User: The target is a DUF2383 domain-containing protein from Salinimicrobium.

Target sequence: MNSHNLKTKQLQLLIEDNFLVAKHCRKTMETIAEVSLRYYFQKLAAKRSQFAMELGTQLNALGGKNPYVPTSTFEKRWSDISEENKLKNVRKSLKLYKQSTRNYKRALSYINDGCCREILIRHKAHFARTVPELKALKNLIKEKQEKAKGQGSHAEIE

Starting minibinder: MTIIEELEEILNSLSKAEDGLSDAQFKVVVLVLKNGDKLSEETYKNIEKFMKYASKGFFALYNAKYTVRKLLAEAKKEEKEKK

Here is the predicted structure of the unmutated complex.
Amino acid sequence: MNSHNLKTKQLQLLIEDNFLVAKHCRKTMETIAEVSLRYYFQKLAAKRSQFAMELGTQLNALGGKNPYVPTSTFEKRWSDISEENKLKNVRKSLKLYKQSTRNYKRALSYINDGCCREILIRHKAHFARTVPELKALKNLIKEKQEKAKGQGSHAEIE
Amino acid sequence: MTIIEELEEILNSLSKAEDGLSDAQFKVVVLVLKNGDKLSEETYKNIEKFMKYASKGFFALYNAKYTVRKLLAEAKKEEKEKK
């Protein structure tokens, strides 16, 4: 019944979500040897941090307090550079982006303010572009790993 | 066309530029994943240069969009004060 509290609560949850995913993307870089893929995750981390800051500005304008950024521990056994850890962390990134999409859909059901709605819709557009990219990367990495395991009997071997 | 509408169009153009840079970066990532064992060391070094430039481009586009959003906020405030 208190729409102001529901709105500020939703913004706080989205700020936490963006920082959590940004931290995960930065840690995923540590499991990746390929420079190009490392820069891709660097871009994702920066984008999610920017989203958190944009939402923080809106929350401050409403008199709400920015949430404490959670100290989410990246799974330490997935931090070493390896093909297995790369795939696991890319899969986790995809899952987190899909979860962010759901979180934003829920927040939009409580937020009718035009300025906040425009920001949330813009952020969702980033998720909509990024989810297919992460799925494609996951599939490519998985295929490369399966091809390497099956090497030795393929027709291209004379 | 109002100043507000013009600023919104500029912001949209900057967003399209950001999307284009993002598409290019992603395509390079896919290129390397598909062909990495076939690429020369010189090609890898130039890909890294591209990624560094793309990273700078994202930063510049973010700041340009931020500035346009500030201009937009100022224009909306002035419109309110006229009424």

All structures and binding outcomes here come from computation rather than measurement. What happens when binder Val32 is mutated to Leu?

Advisor: Val32 to Leu is computed to be strongly unfavorable. The valine, in the binder's first helix, only grazes target Ser36, and leucine makes no consistent contact. The binder shifts, separating its Gln25 from target Lys43, its Phe26 from target Tyr40 and its Lys34 from target Leu140. The longer side chain may not fit the original arrangement. The starting design remains the template.

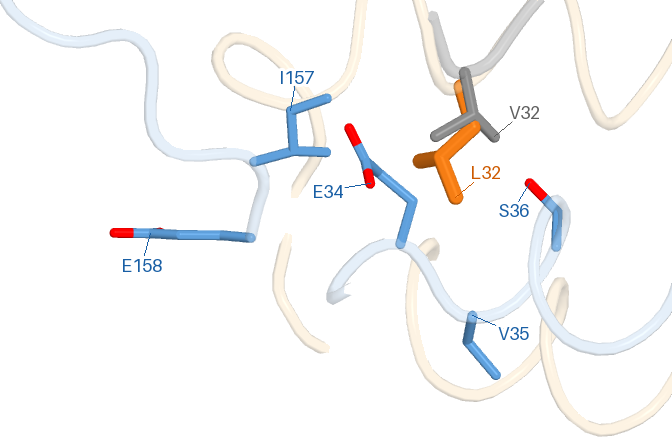
Binder Val32 to Leu, with the old side chain gray, the new one orange, and target residues, including Glu34, Val35 and Ser36, blue. The close-ups each come from a single predicted structure, whose polar contacts are dashed; the text counts only contacts that most of the models share.

User: What about binder Tyr62 to Trp?

Advisor: This candidate is expected to be a stronger binder. Tyrosine, in the second helix, rests against target Gln50, while tryptophan also reaches target Lys43, Ala46 and Lys47. Binder Gln25 gains a hydrogen bond to target Lys43 as well. The broader ring plausibly covers more of the target helix, including the nonpolar stems of its lysines. This candidate becomes the template.

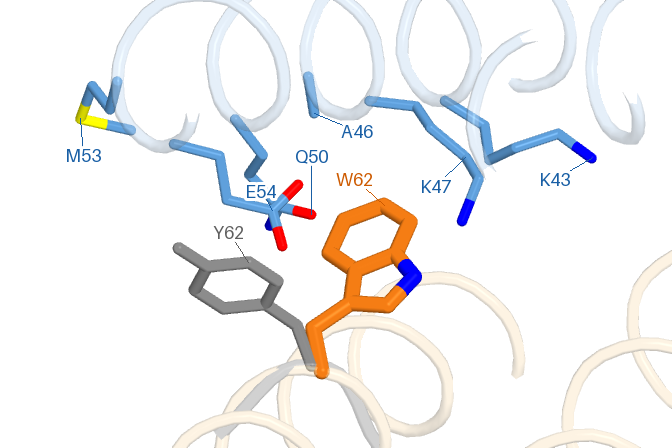
Binder Tyr62 to Trp, with target Lys43, Ala46, Lys47 and Gln50.

User: How does binder Met51 to Ile fare?

Advisor: It is far inferior by the score. Methionine, in the second helix, lies against target Ser36 and Tyr39. Isoleucine keeps both and adds target Val35, so the contacts alone do not explain the drop.

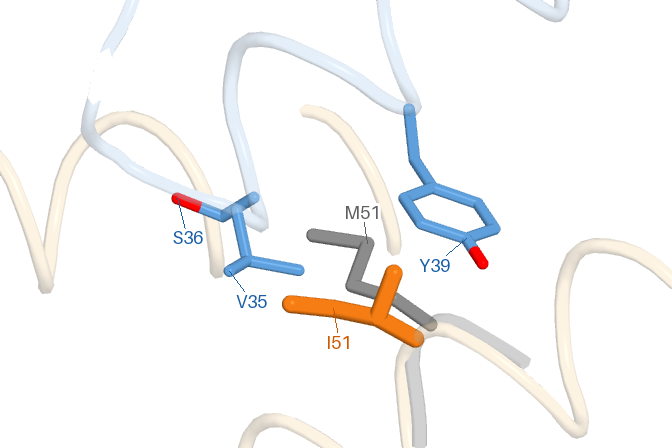
Binder Met51 to Ile, with target Val35, Ser36 and Tyr39.

User: And Met51 to Phe at the same binder position?

Advisor: The mutation is computed to be highly unfavorable. Phenylalanine still touches target Ser36 and Tyr39, and binder Leu33 gains contact with target Leu37, but binder Gln25 and Phe26 both come away from target Tyr40. A rigid ring may disturb neighboring packing that flexible methionine allows.

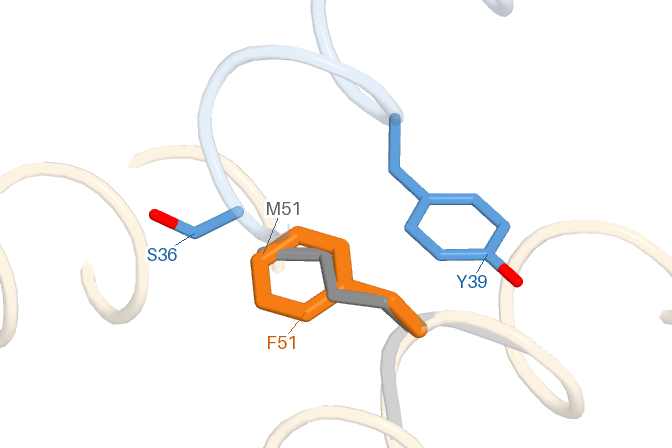
Binder Met51 to Phe, with target Ser36 and Tyr39.

User: What does binder Lys34 to Trp do?

Advisor: The result is expected to be a weaker binder. Like the lysine, tryptophan leans on target Leu140 from the first helix, and it adds contact with target Glu143 and a backbone hydrogen bond to target Lys144. Those additions bring no predicted benefit, and the reason is unclear.

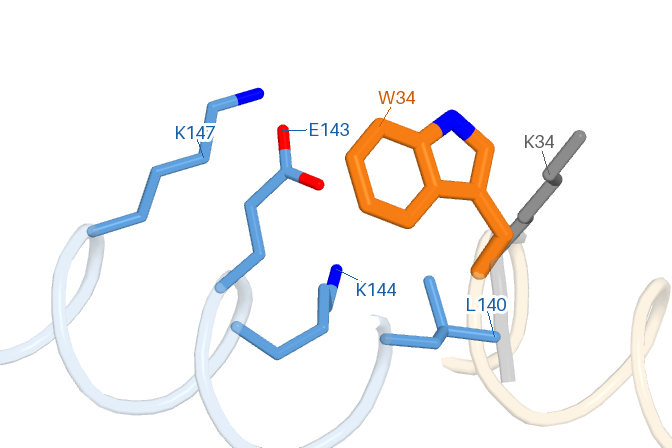
Binder Lys34 to Trp, with target Leu140, Glu143 and Lys144.

User: Suppose the mutation is binder Glu18 to Arg.

Advisor: That candidate is expected to be a much weaker binder. Glutamate, in the first helix, forms a salt bridge with target Lys47, whereas the arginine variant cannot be placed reliably on the target. Reversing the charge probably replaces an attraction with a repulsion.

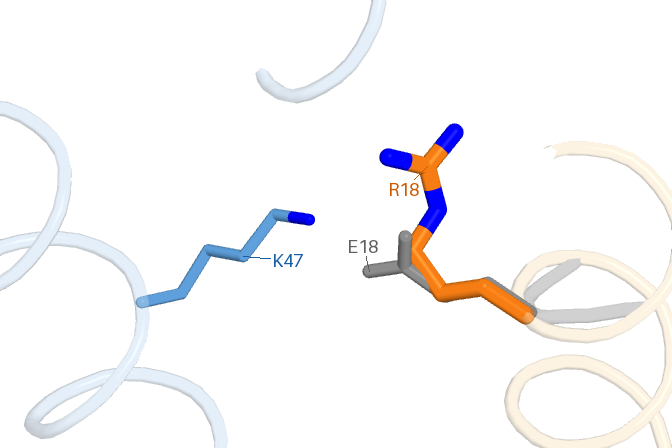
Binder Glu18 to Arg, with target Lys47.

User: How does binder Phe26 to His compare with the template?

Advisor: By the score, it is greatly inferior. Phenylalanine, in the first helix, nestles against target Tyr40, Glu133 and Leu137. With histidine, the binder docks differently, and this residue meets target Phe19 and Pro70 instead. The smaller, more polar ring seems a poor match for the original, largely hydrophobic patch.

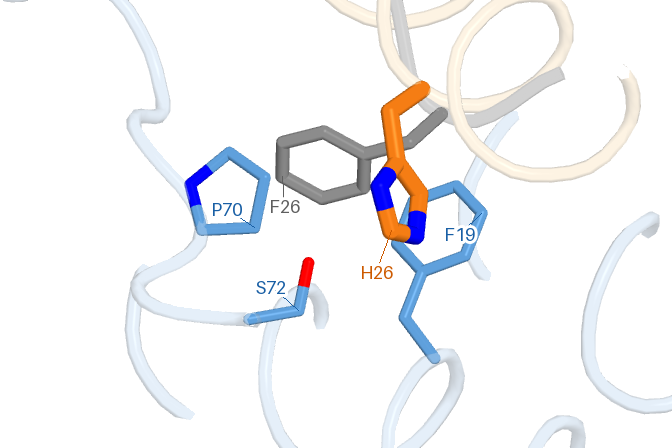
Binder Phe26 to His, with the old binder overlaid on the new pose beside target Phe19, Pro70 and Ser72.

User: What comes of binder Gln25 to Lys?

Advisor: It is computed to be very unfavorable. Glutamine, in the first helix, sits against target Tyr40 and Lys43 and hydrogen bonds to the latter. Lysine merely brushes target Tyr39 and Lys43, perhaps repelled by that target lysine. Binder Leu33 and Phe58 gain contact with target Ile141 and Lys47, respectively, but binder Asp19, Val29 and Trp62 lose their packing against target Arg129, Tyr40 and Lys43.

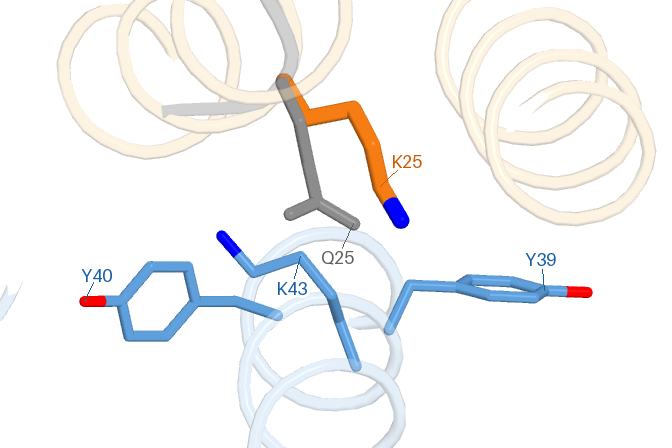
Binder Gln25 to Lys, with target Tyr39, Tyr40 and Lys43.

User: And binder Ser55 to Asp?

Advisor: A much weaker binder is expected. Serine, in the second helix, touches target Tyr39. Aspartate keeps that contact and adds a hydrogen bond to target Gln42, but the template's salt bridge between binder Arg69 and target Glu54 disappears. That loss, or the cost of partly burying a charge, may outweigh the new bond.

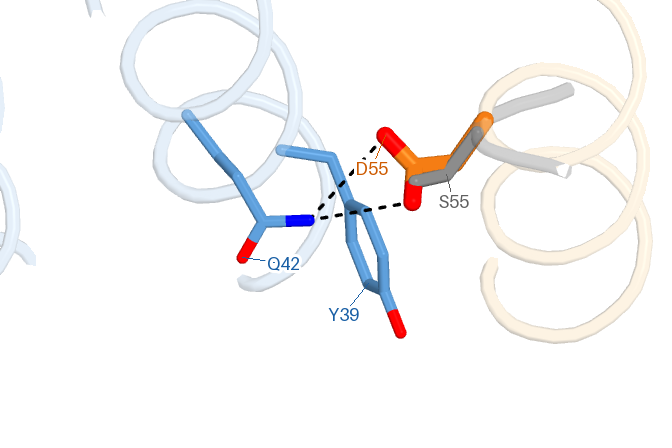
Binder Ser55 to Asp, with target Tyr39 and Gln42.

User: What is the effect of binder Arg69 to Lys?

Advisor: The candidate is far inferior by the score. At this second-helix position, both residues pair with target Glu54 and lie near the like charge of target Arg122, but only arginine packs against Arg122. Its flat guanidinium group may offer a contact that offsets the repulsion, so positive charge alone appears insufficient.

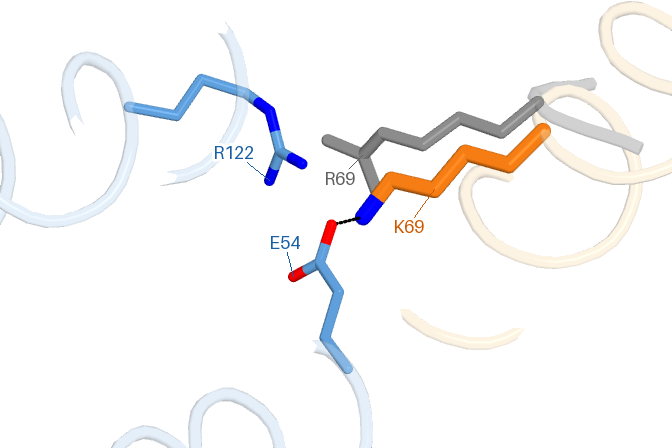
Binder Arg69 to Lys, with target Glu54 and Arg122.

User: How about binder Phe26 to Leu?

Advisor: This mutation is computed to be strongly unfavorable. Where phenylalanine spans target Tyr40, Glu133 and Leu137, leucine leaves the binder's placement uncertain. Since leucine is also hydrophobic, the size and flat shape of the ring probably matter too.

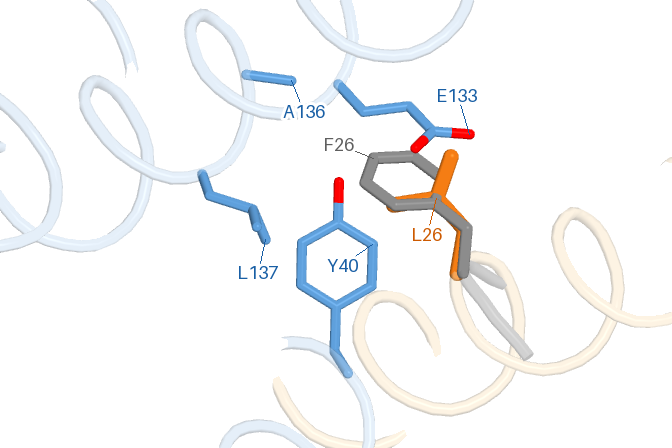
Binder Phe26 to Leu, overlaid on the template's pose beside target Tyr40, Glu133, Ala136 and Leu137.

User: What happens with binder Leu33 to Pro?

Advisor: It is expected to be a far weaker binder. In the template, leucine touches target Leu140 and its backbone hydrogen bonds to target Lys144. With proline, no dependable bound arrangement emerges. Proline lacks the amide hydrogen used in helical bonding and may distort this part of the first helix.

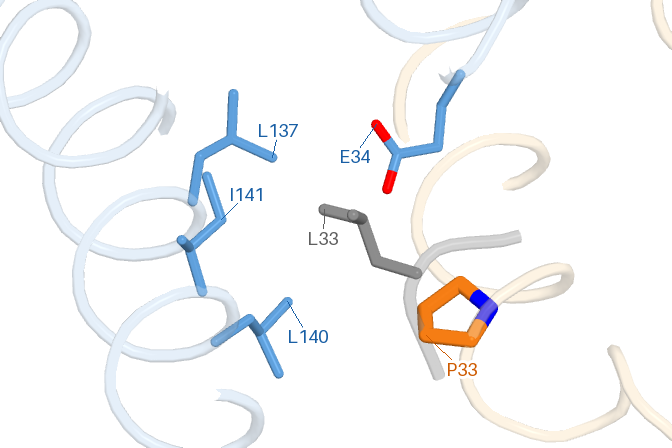
Binder Leu33 to Pro, overlaid on the template's pose beside target Glu34, Leu137, Leu140 and Ile141.

User: Where does binder Glu18 to Ser stand?

Advisor: By the score, it is much inferior to the template. Serine gives up the salt bridge to target Lys47 and finds no lasting partner. Binder Trp62 gains a hydrogen bond to target Gln50 but leaves target Lys43, Ala46 and Lys47. Together with the arginine result, this suggests that the negative charge itself is valuable here.

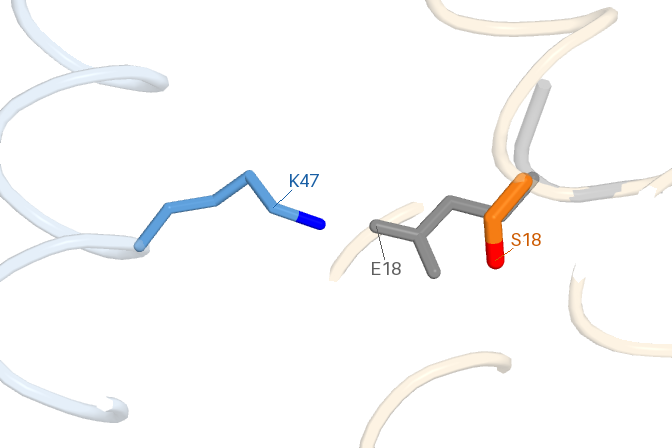
Binder Glu18 to Ser, with target Lys47.

User: And binder Lys34 to Tyr?

Advisor: The mutation is computed to be unfavorable. Lysine rests on target Leu140, while tyrosine has no persistent contact. Tryptophan keeps that contact and also falls short, so losing it cannot explain both results. Bulky aromatic rings may simply suit this position less well.

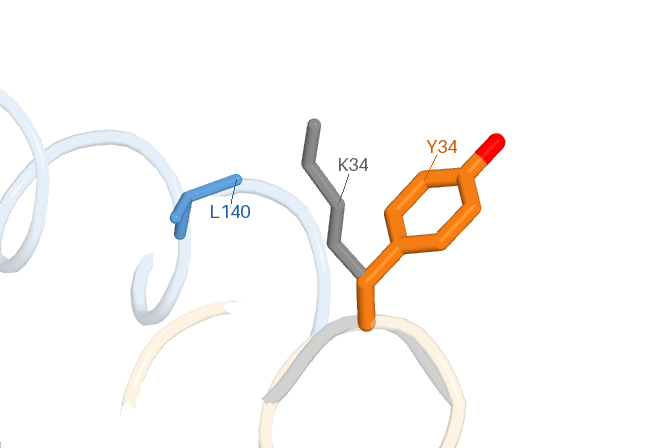
Binder Lys34 to Tyr, with target Leu140.

User: What does binder Met51 to Glu give?

Advisor: It gives what is expected to be a much weaker binder. Glutamate retains methionine's contacts with target Ser36 and Tyr39 and adds a hydrogen bond to that serine, but binder Phe26 loses target Tyr40. With isoleucine and phenylalanine also faring poorly, the site seems to prefer a flexible, unbranched, nonpolar side chain.

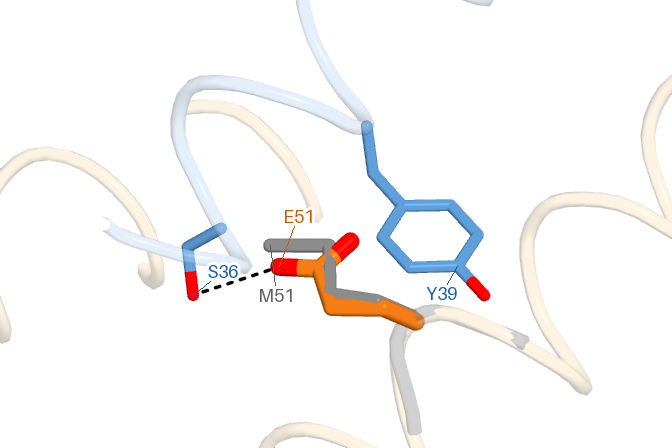
Binder Met51 to Glu, with target Ser36 and Tyr39.

User: How does binder Phe26 to Asn turn out?

Advisor: It is greatly inferior by the score. The ring that meets target Tyr40, Glu133 and Leu137 is gone, and the predicted complex is too uncertain to interpret. Small, polar asparagine presumably cannot supply the same hydrophobic surface.

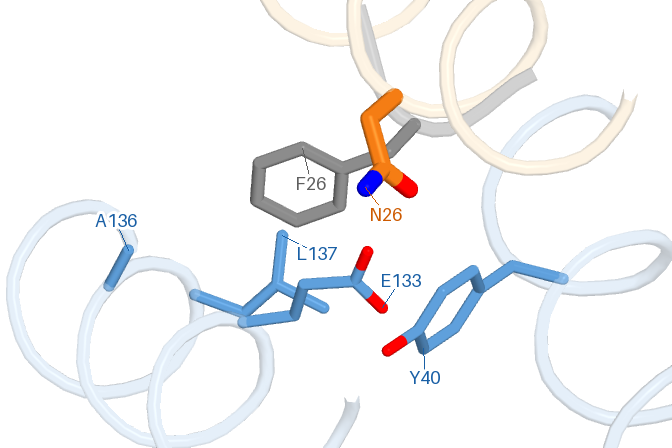
Binder Phe26 to Asn, overlaid on the template's pose beside target Tyr40, Glu133, Ala136 and Leu137.

User: What about binder Glu48 to Lys?

Advisor: This charge reversal is computed to be highly unfavorable. Either side chain touches target Val35 from the second helix, but with lysine the binder moves and its Arg69 loses the salt bridge to target Glu54. The cost may lie in that movement, whose cause the local contact does not reveal.

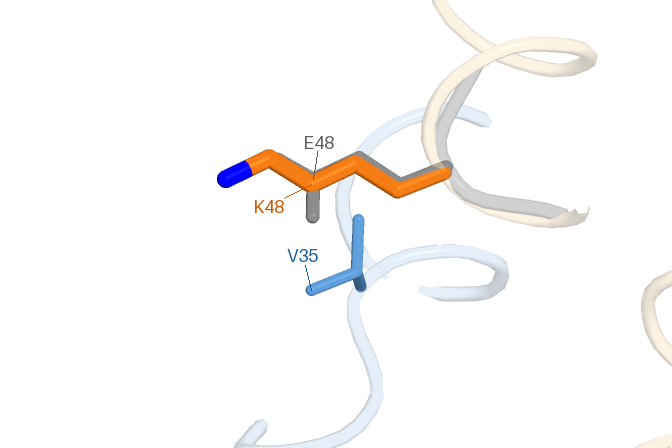
Binder Glu48 to Lys, with target Val35.

User: And binder Asp19 to Asn?

Advisor: This candidate is superior by the score. Aspartate, in the first helix, lies against target Arg129 and forms a salt bridge with it. Asparagine keeps the packing and has a backbone hydrogen bond to that arginine instead. Binder Gln25 gains a hydrogen bond to the backbone of target Tyr39, and binder Val32 meets target Glu34, although binder Trp62 leaves target Lys43, Ala46 and Lys47. The neutral amide may let the first helix settle better. This candidate becomes the template.

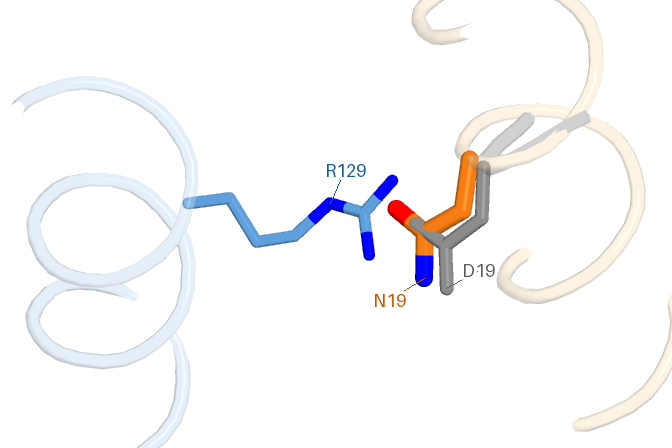
Binder Asp19 to Asn, with target Arg129.

User: Which design is best overall?

Advisor: The design carrying Tyr62 to Trp and Asp19 to Asn is expected to be a much stronger binder than the starting one, and its interface is predicted with confidence.

Final sequence: MTIIEELEEILNSLSKAENGLSDAQFKVVVLVLKNGDKLSEETYKNIEKFMKYASKGFFALWNAKYTVRKLLAEAKKEEKEKK

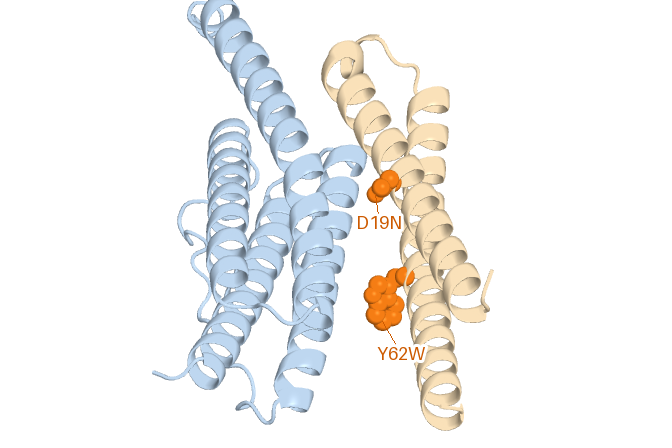
The whole final complex, with the target pale blue, the binder pale orange, and the mutated binder side chains Asn19 and Trp62 as orange spheres.

User: What does this target want from a binder?

Advisor: The predictions favor a hydrophobic center, with binder Phe26 presenting a nonpolar aromatic ring to target Tyr40 and Leu137, and flexible binder Met51 lying against target Ser36 and Tyr39. Binder Val29 joins that patch, and binder Val30, Leu33 and Lys34 extend the packing to target Leu140, though those valines are untested.

Around this center, they favor particular polar partners: acidic binder Glu18 for target Lys47, the amide of binder Gln25 for target Lys43 and the Tyr39 backbone, and binder Arg69 for target Glu54. In the binder, asparagine is preferred to aspartate at 19 and tryptophan to tyrosine at 62, although that ring retains only target Gln50 in the final design.

They disfavor enlarging binder Val32 to leucine, proline at 33, aromatic rings at 34, positive charge at 18, 25 or 48, and negative charge at 51 or 55. Even similar replacements for binder Phe26, Met51 and Arg69 are costly. An added local contact often comes with losses elsewhere, so the predictions favor side chains that suit the fit of the whole interface.